Biochemist: What stands out at this site on the Hyphomicrobiales response regulator receiver domain?

Structural biologist: A glutamate on a helix, flanked by small and hydrophobic residues, which several side chains of the starting nanobody converge on. All the structures and binding outcomes here are computational predictions, not measurements.

Biochemist: The target sequence is: MKSPILIVEDDTAVRDSLRMVLEIYGYAVEVFASGEALLTYKNLGGSRCVILDVNLPGASGLETLARMHAEKIAIPAIVVSGRANRDARAQAEKLKALAFFDKPIDIDALLTTLHALGT

The starting nanobody is: QVKLEESGGGSVQAGGSLRLSCAASGHTYSFYAMGWFRQVPGKEREGVARIIIGYDVTWYADSVRDRFTISQDNAKNTVYLQMNSLKLEDTAIYYCTLADNFLSYYDPSSLVWGQGTQVTVSS

Structure prediction before any mutation:
Amino acid sequence: MKSPILIVEDDTAVRDSLRMVLEIYGYAVEVFASGEALLTYKNLGGSRCVILDVNLPGASGLETLARMHAEKIAIPAIVVSGRANRDARAQAEKLKALAFFDKPIDIDALLTTLHALGT
Amino acid sequence: QVKLEESGGGSVQAGGSLRLSCAASGHTYSFYAMGWFRQVPGKEREGVARIIIGYDVTWYADSVRDRFTISQDNAKNTVYLQMNSLKLEDTAIYYCTLADNFLSYYDPSSLVWGQGTQVTVSS
């Protein structure tokens, strides 16, 4: 059983497209529409990494990441933002995010980042 | 028991600035959020800004982004809302809030609420 890449994105089209691309490249994927749903996932701490959109209903992706830190959930995080946002990038860096991408996501750069997580 | 002591507020002309303060006491939470909601009479309360204490992670409603700044002074257990470039539509009662779990910040019944502070912006 492979540890999944977790995707947190409320836009169904974006979420489904990203899931499909990653599955084609052989990743196991679990998807969530909110930070709240992610934080109740039973295998969260055993997952390979999480891709978090900043703009989510309820808790933002950065607030969700802060919660993961407070609960000592140490999986790698990739933060994604729908507009150029220097504050979000700085906050992601303080929270030790593995990477930060502006939307639309450069799929090749994302895949390169995920391949670097390989054991 | 958690207590919220609010200060600041008042009347200002459009384009002006105000600073709200909220001091929290009576808790020992290590991970919590503080912030403000506002309410125009006859309308639902809406979130304005919040901050995760100790992590300096902030959130702003789109209507106030780039005009309002939330900050914290951990030595005083106090958060501040700096409100610049105030508009007529910012007139409301502003409530300081505290959540011991940021997930509960989206359930008003789970929040600790201050008594509210009137902010009035006039032309």

Numbering runs sequentially along each chain, with no antibody scheme. Each mutant is built on the best design so far, the reference. What does the nanobody's Arg50Ile do, in CDR2?

Structural biologist: It ranks far worse than the start. Arg50 forms a salt bridge with that glutamate, target Glu63, and hydrogen-bonds to the backbone of target Gly58. Isoleucine can do neither, which probably explains why no reliable binding pose emerges.

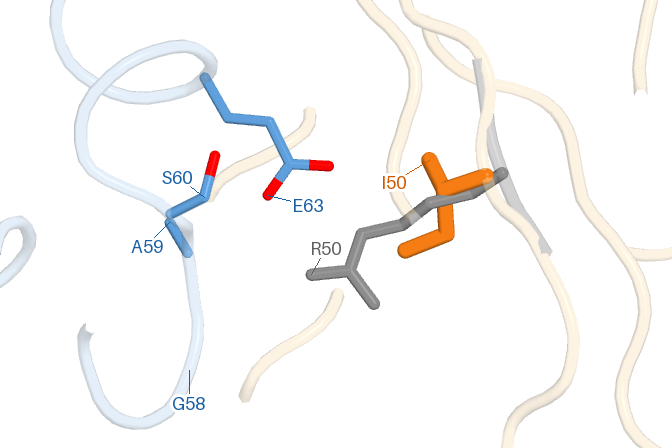
Arg50Ile overlaid on the reference pose near target Gly58 and Glu63, with the old side chain gray, the new one orange and target residues blue. These views use one predicted model apiece and draw its polar contacts as dashes; the discussion ignores those that don't recur across predictions.

Biochemist: And Phe31Glu, in CDR1?

Structural biologist: That is predicted to improve binding greatly, and it becomes the reference. Phe31 lies against target Ala66, Arg67 and Ala70, whereas Glu31 only grazes Ala70. CDR3 also shifts: Phe102 leaves target Ala59 and Glu63 for Ala66, Leu103 reaches target Arg67, and Tyr106 trades a hydrogen bond to the target's Ala59 backbone for one to Glu36. Removing the ring may make room for Phe102. A negative charge could also suit nearby Arg67, though no salt bridge appears.

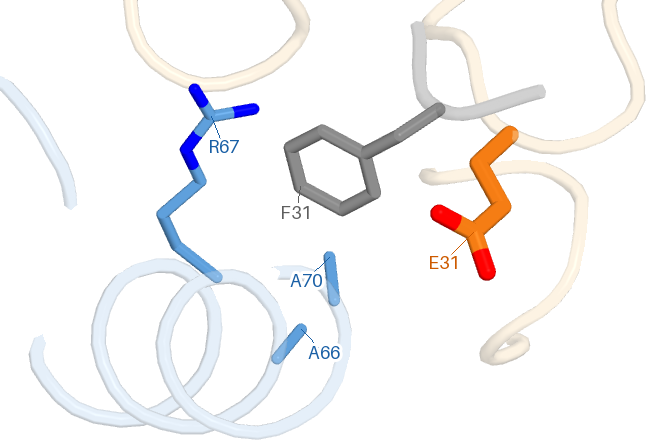
Phe31Glu beside target Ala66, Arg67 and Ala70.

Biochemist: What about Val57Trp, in CDR2?

Structural biologist: It scores far below the reference. Val57 sits against target Leu62 and Glu63, and with tryptophan the model cannot place the nanobody with confidence. The indole is probably too bulky for that spot.

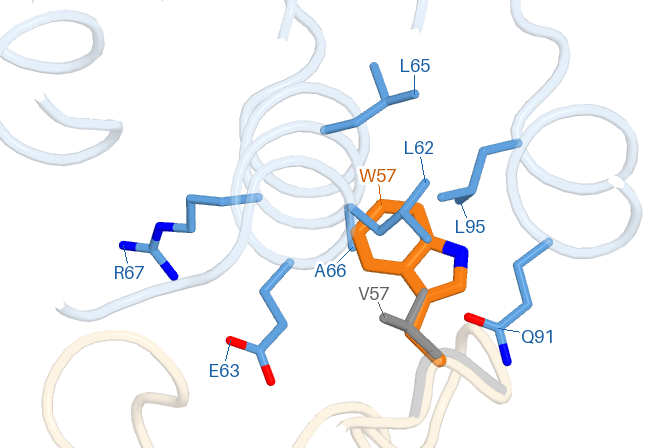
Val57Trp overlaid on the reference pose near target Leu62, Glu63 and Leu95.

Biochemist: How does Tyr55Arg fare, in the same loop?

Structural biologist: Far worse. Tyr55 covers target Ala66, His69, Ala70 and Leu95 and hydrogen-bonds to the Ala70 backbone. Arginine leaves the pose uncertain, presumably because a flexible, charged chain is a poor substitute for a ring on this largely nonpolar patch.

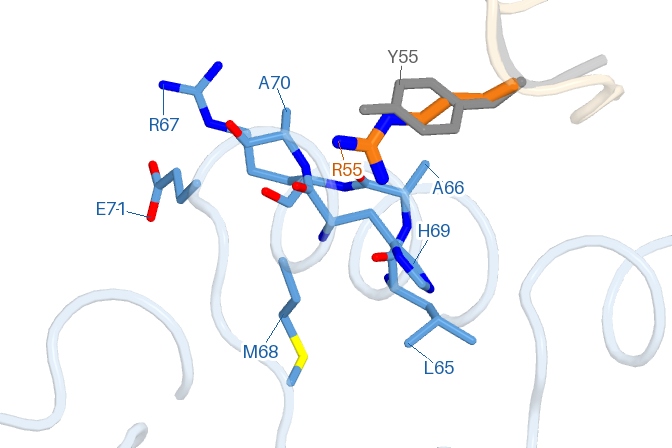
Tyr55Arg overlaid on the reference pose near target Ala66, His69 and Ala70.

Biochemist: Take Glu31Arg + Asp56Tyr + Phe102Leu, a change in each CDR.

Structural biologist: The mutant ranks far worse, with no dependable pose. It reverses the charge at 31, removes Asp56's salt bridge to target Lys94, and replaces the ring resting on target Ala66 and Arg67. Any of these could be responsible.

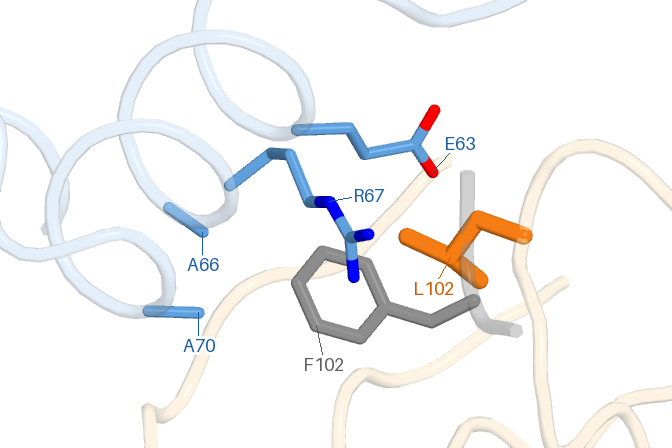
Phe102Leu overlaid on the reference pose near target Ala66 and Arg67.

Biochemist: And Phe102Val by itself?

Structural biologist: It is predicted to impair binding severely. Valine keeps the contact with target Arg67 but loses Ala66, and the nanobody's Tyr106 lets go of target Glu36. A short, branched side chain seems unable to span the helix surface as the ring does.

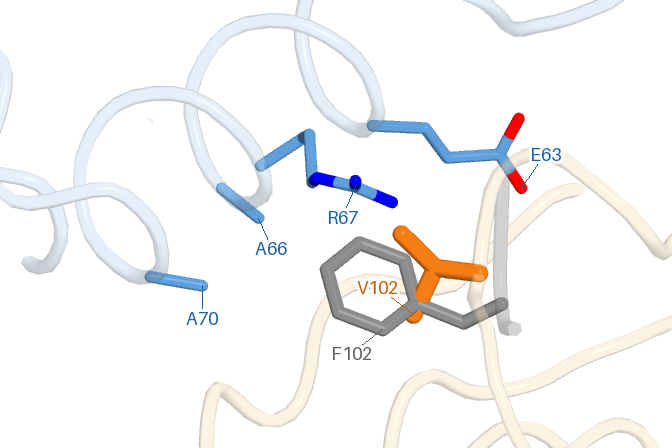
Phe102Val beside target Ala66 and Arg67.

Biochemist: What happens with Glu31Tyr + Asp56Tyr + Phe102Trp?

Structural biologist: It scores below the reference. Trp102 adds target Glu63 to Ala66 and Arg67, and Tyr106 gains a hydrogen bond to the target's Gly58 backbone. But Tyr31 finds no steady partner, and Tyr56 merely brushes target Gln91 and Lys94. Losing the salt bridge may outweigh the extra packing, though the changes cannot be judged separately.

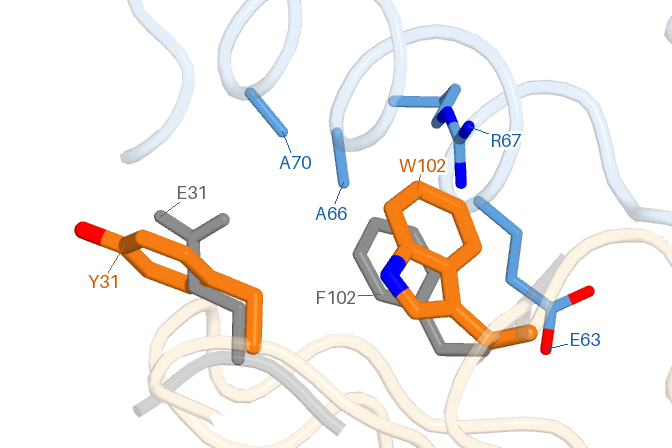
Phe102Trp and Glu31Tyr beside target Glu63, Ala66, Arg67 and Ala70.

Biochemist: How about Arg50His + Leu103Tyr + Tyr106Asn?

Structural biologist: This ranks better, and all of it carries into the new reference. His50 holds target Glu63 by a hydrogen bond in place of the salt bridge. Leu103 touches target Leu39, Ala59 and Arg67; Tyr103 keeps those, adds Glu36, Glu63 and Thr64, and hydrogen-bonds to Thr64 and the Glu36 backbone. Asn106 gives up tyrosine's contacts with target Glu36 and bonds to the Gly58 backbone. Tyr103's fit between the helices is striking, but the gain belongs to the combination.

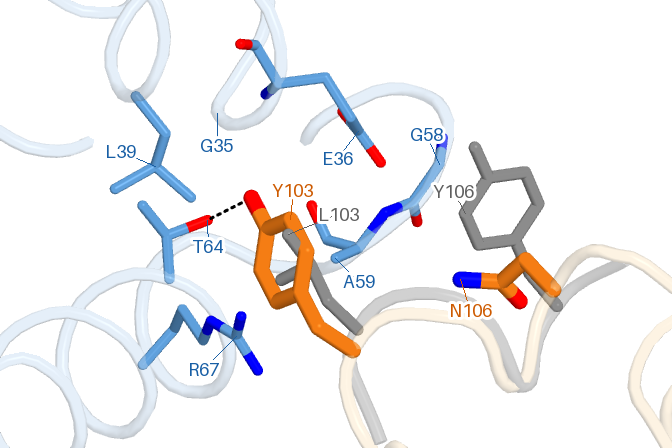
Leu103Tyr and Tyr106Asn among target Glu36, Leu39, Gly58, Thr64 and Arg67.

Biochemist: What does Thr58Ile do, in the nanobody's CDR2?

Structural biologist: It falls far below the reference. Thr58 hydrogen-bonds to target Gln91, while isoleucine, lacking a hydroxyl, bonds to it through the backbone. A polar side chain may suit this spot, but so modest a difference in contacts hardly explains the size of the drop.

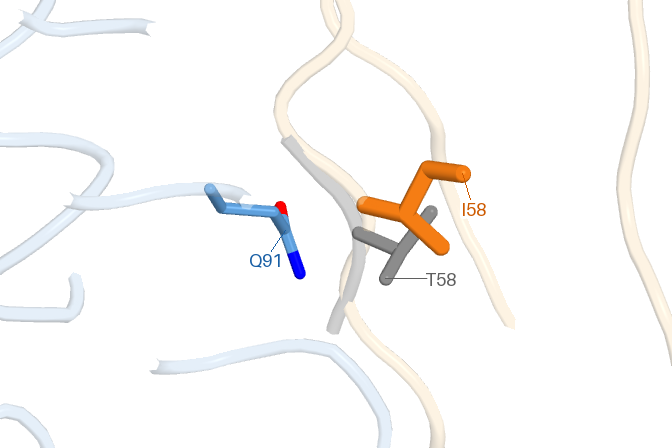
Thr58Ile beside target Gln91.

Biochemist: And Asn106Met, in CDR3?

Structural biologist: Binding is predicted to be greatly impaired. Asparagine's amide bonds to the backbone of target Gly58, in a loop. Methionine has no comparable polar group, which may be why the complex has no convincing pose.

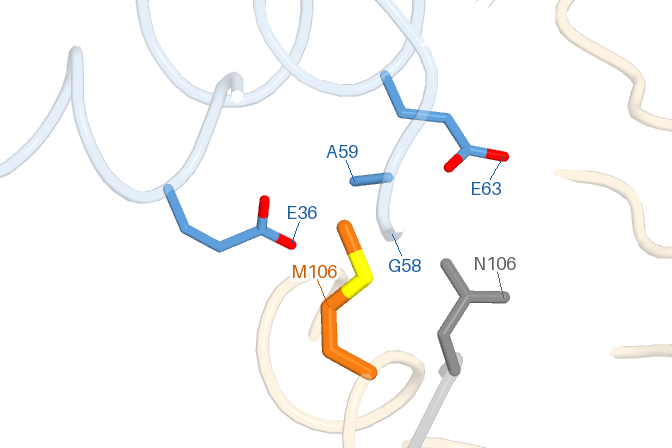
Asn106Met overlaid on the reference pose near target Gly58, Ala59 and Glu63.

Biochemist: Where does Phe102Tyr land?

Structural biologist: Far below the reference. Phe102 now rests on target Ala66, Arg67 and Ala70, and adding just a hydroxyl makes the pose unreliable. The hydroxyl may lack room or a bonding partner there; the contacts do not say.

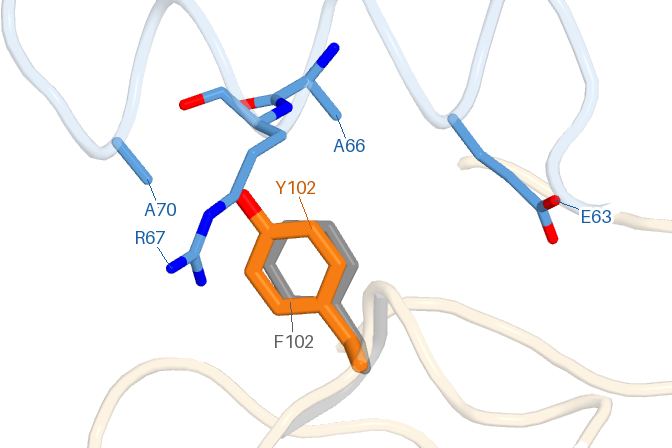
Phe102Tyr beside target Ala66, Arg67 and Ala70.

Biochemist: What about its neighbor, with Tyr103Asn?

Structural biologist: That ranks far worse, without a trustworthy pose. Asparagine can form hydrogen bonds, but it is probably too short to fill the space tyrosine occupies between target Glu36 and Leu39 on one side and Thr64 and Arg67 on the other.

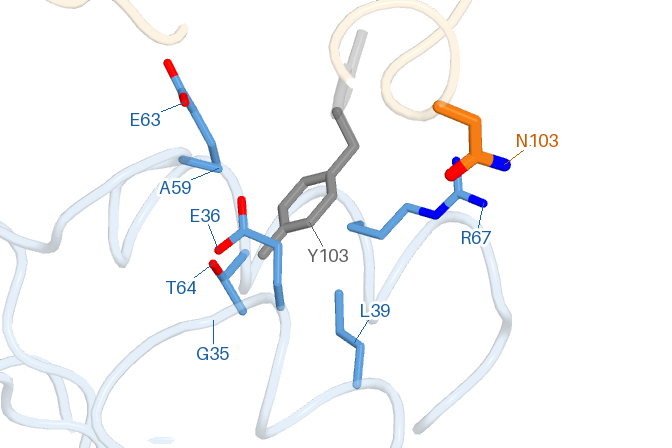
Tyr103Asn overlaid on the reference pose near target Glu36, Leu39, Thr64 and Arg67.

Biochemist: How does Asp56Thr compare?

Structural biologist: It ranks worse. Aspartate pairs with target Lys94, whereas neutral threonine only skims Lys94 and Gln91, as tyrosine does at this position. With nothing else changed, the lost charge pairing is the likely cause.

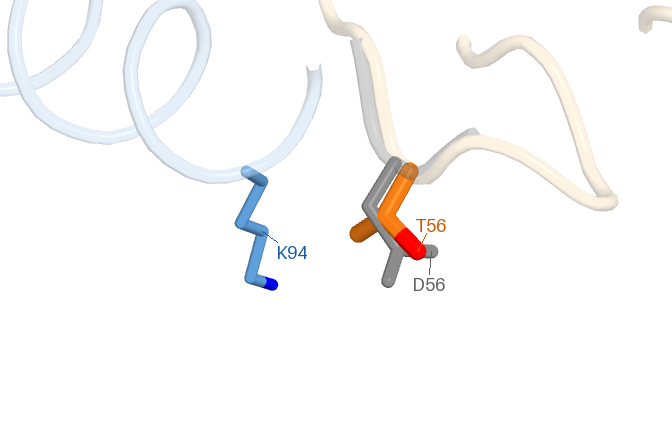
Asp56Thr beside target Lys94.

Biochemist: And Asn106Val?

Structural biologist: The mutant scores far below the reference, and its placement is uncertain. Like methionine, valine cannot replace the side-chain hydrogen bond to target Gly58, which suggests that polarity matters here more than length.

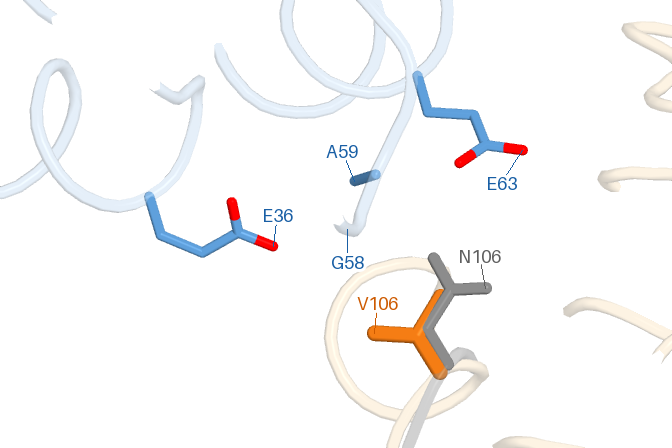
Asn106Val overlaid on the reference pose near target Gly58, Ala59 and Glu63.

Biochemist: What does Tyr103Leu do, restoring the starting residue?

Structural biologist: It is predicted to impair binding sharply. Leucine touches only target Arg67, losing tyrosine's hydrogen bonds and the rest of its packing. The nanobody's Asn101 also loses its bond to Arg67, and a new backbone bond from its Thr58 to target Gln91 does not compensate. So this reference appears to depend heavily on the ring at 103.

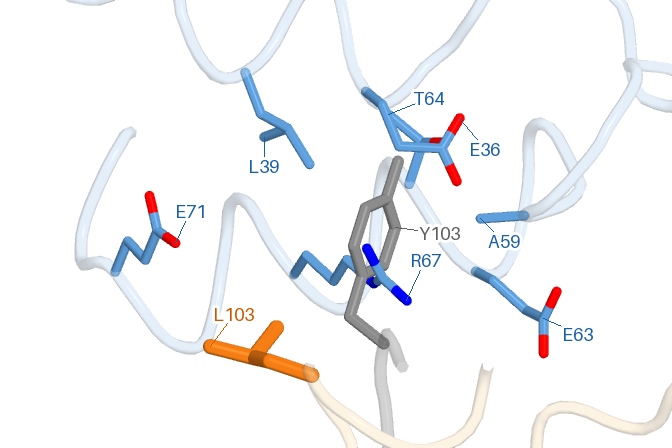
Tyr103Leu among target Glu36, Leu39, Thr64 and Arg67.

Biochemist: Consider Val57Ile + Tyr103Phe + Asn106Leu.

Structural biologist: It ranks far worse and yields no credible pose. It enlarges the side chain on target Leu62 and removes the groups that bond to target Glu36, Thr64 and Gly58. Leu106 is a suspect, given methionine and valine there, but this mutant cannot isolate it.

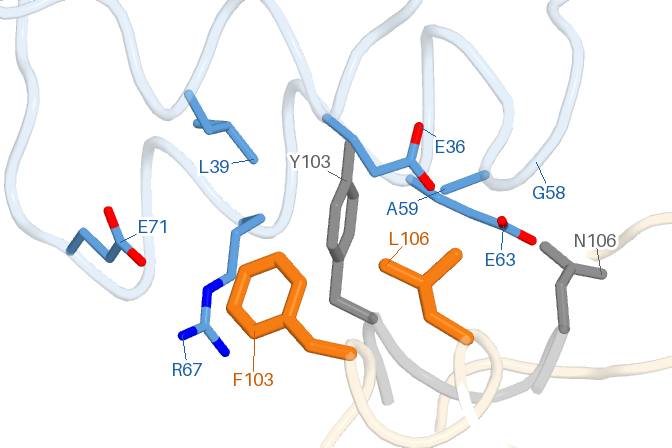
Tyr103Phe and Asn106Leu overlaid on the reference pose near target Glu36, Leu39, Gly58 and Arg67.

Biochemist: And Tyr103Phe alone?

Structural biologist: It scores below the reference, though less drastically than leucine or asparagine. Phenylalanine keeps all of tyrosine's packing and adds target Gly35, and the nanobody's Thr58 gains a backbone bond to target Gln91. The hydrogen bonds to target Thr64 and Glu36 are gone, however. The ring seems to supply the fit, and the hydroxyl a further benefit.

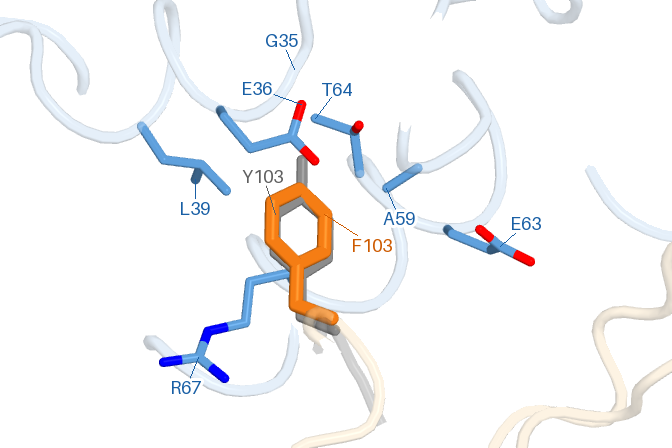
Tyr103Phe among target Gly35, Glu36, Leu39, Thr64 and Arg67.

Biochemist: What about Asn106His?

Structural biologist: It is predicted to improve binding and becomes the reference. Histidine keeps the bond to the target's Gly58 backbone, lies against Gly58 and Ala59, and adds a hydrogen bond to Glu63. Its compact ring, with two nitrogens, seems well suited to bridging the target's loop and helix.

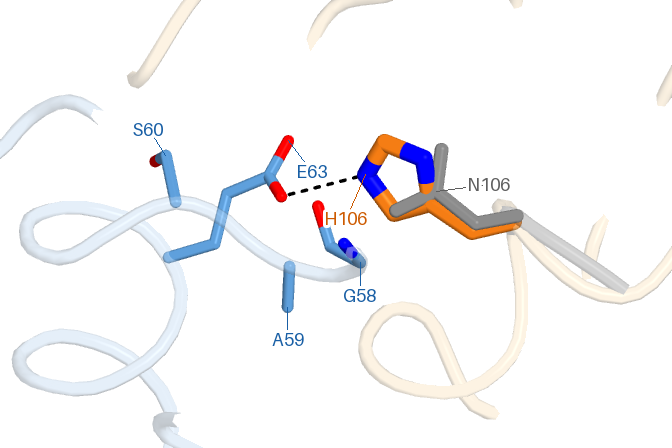
Asn106His beside target Gly58, Ala59 and Glu63.

Biochemist: Which design is best overall?

Structural biologist: That one, which amounts to Phe31Glu + Arg50His + Leu103Tyr + Tyr106His. It ranks far better than the start, and its interface is predicted with confidence. Its sequence is: QVKLEESGGGSVQAGGSLRLSCAASGHTYSEYAMGWFRQVPGKEREGVAHIIIGYDVTWYADSVRDRFTISQDNAKNTVYLQMNSLKLEDTAIYYCTLADNFYSYHDPSSLVWGQGTQVTVSS

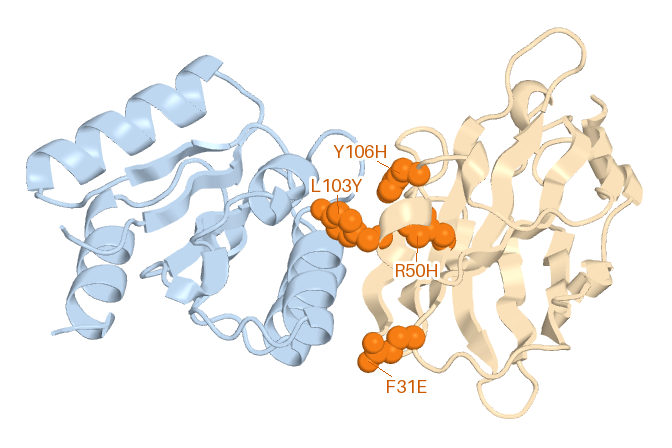
The whole final complex, with the target pale blue, the nanobody pale orange and side chains that differ from the start as orange spheres.

Biochemist: So what does this target want from a binder?

Structural biologist: The predictions favor hydrogen-bond donors around target Glu63, supplied by the nanobody's His50 and His106, the latter also bonding to the target's Gly58 backbone. They favor rings along the helices: Tyr103 bonded to target Thr64 and Glu36, Phe102 on target Ala66, Arg67 and Ala70, and Tyr55 reaching target His69 and Leu95. In CDR2 they also prefer a compact Val57 against target Leu62, an acidic Asp56 for target Lys94, and a polar Thr58 for target Gln91. At the nanobody's position 31, glutamate is preferred to phenylalanine despite touching less.

They disfavor aliphatic side chains at the nanobody's positions 50, 58 and 106, losing the ring at 55, 102 or 103, a hydroxyl on the ring at 102, tryptophan's bulk at 57, and losing the negative charge at 56.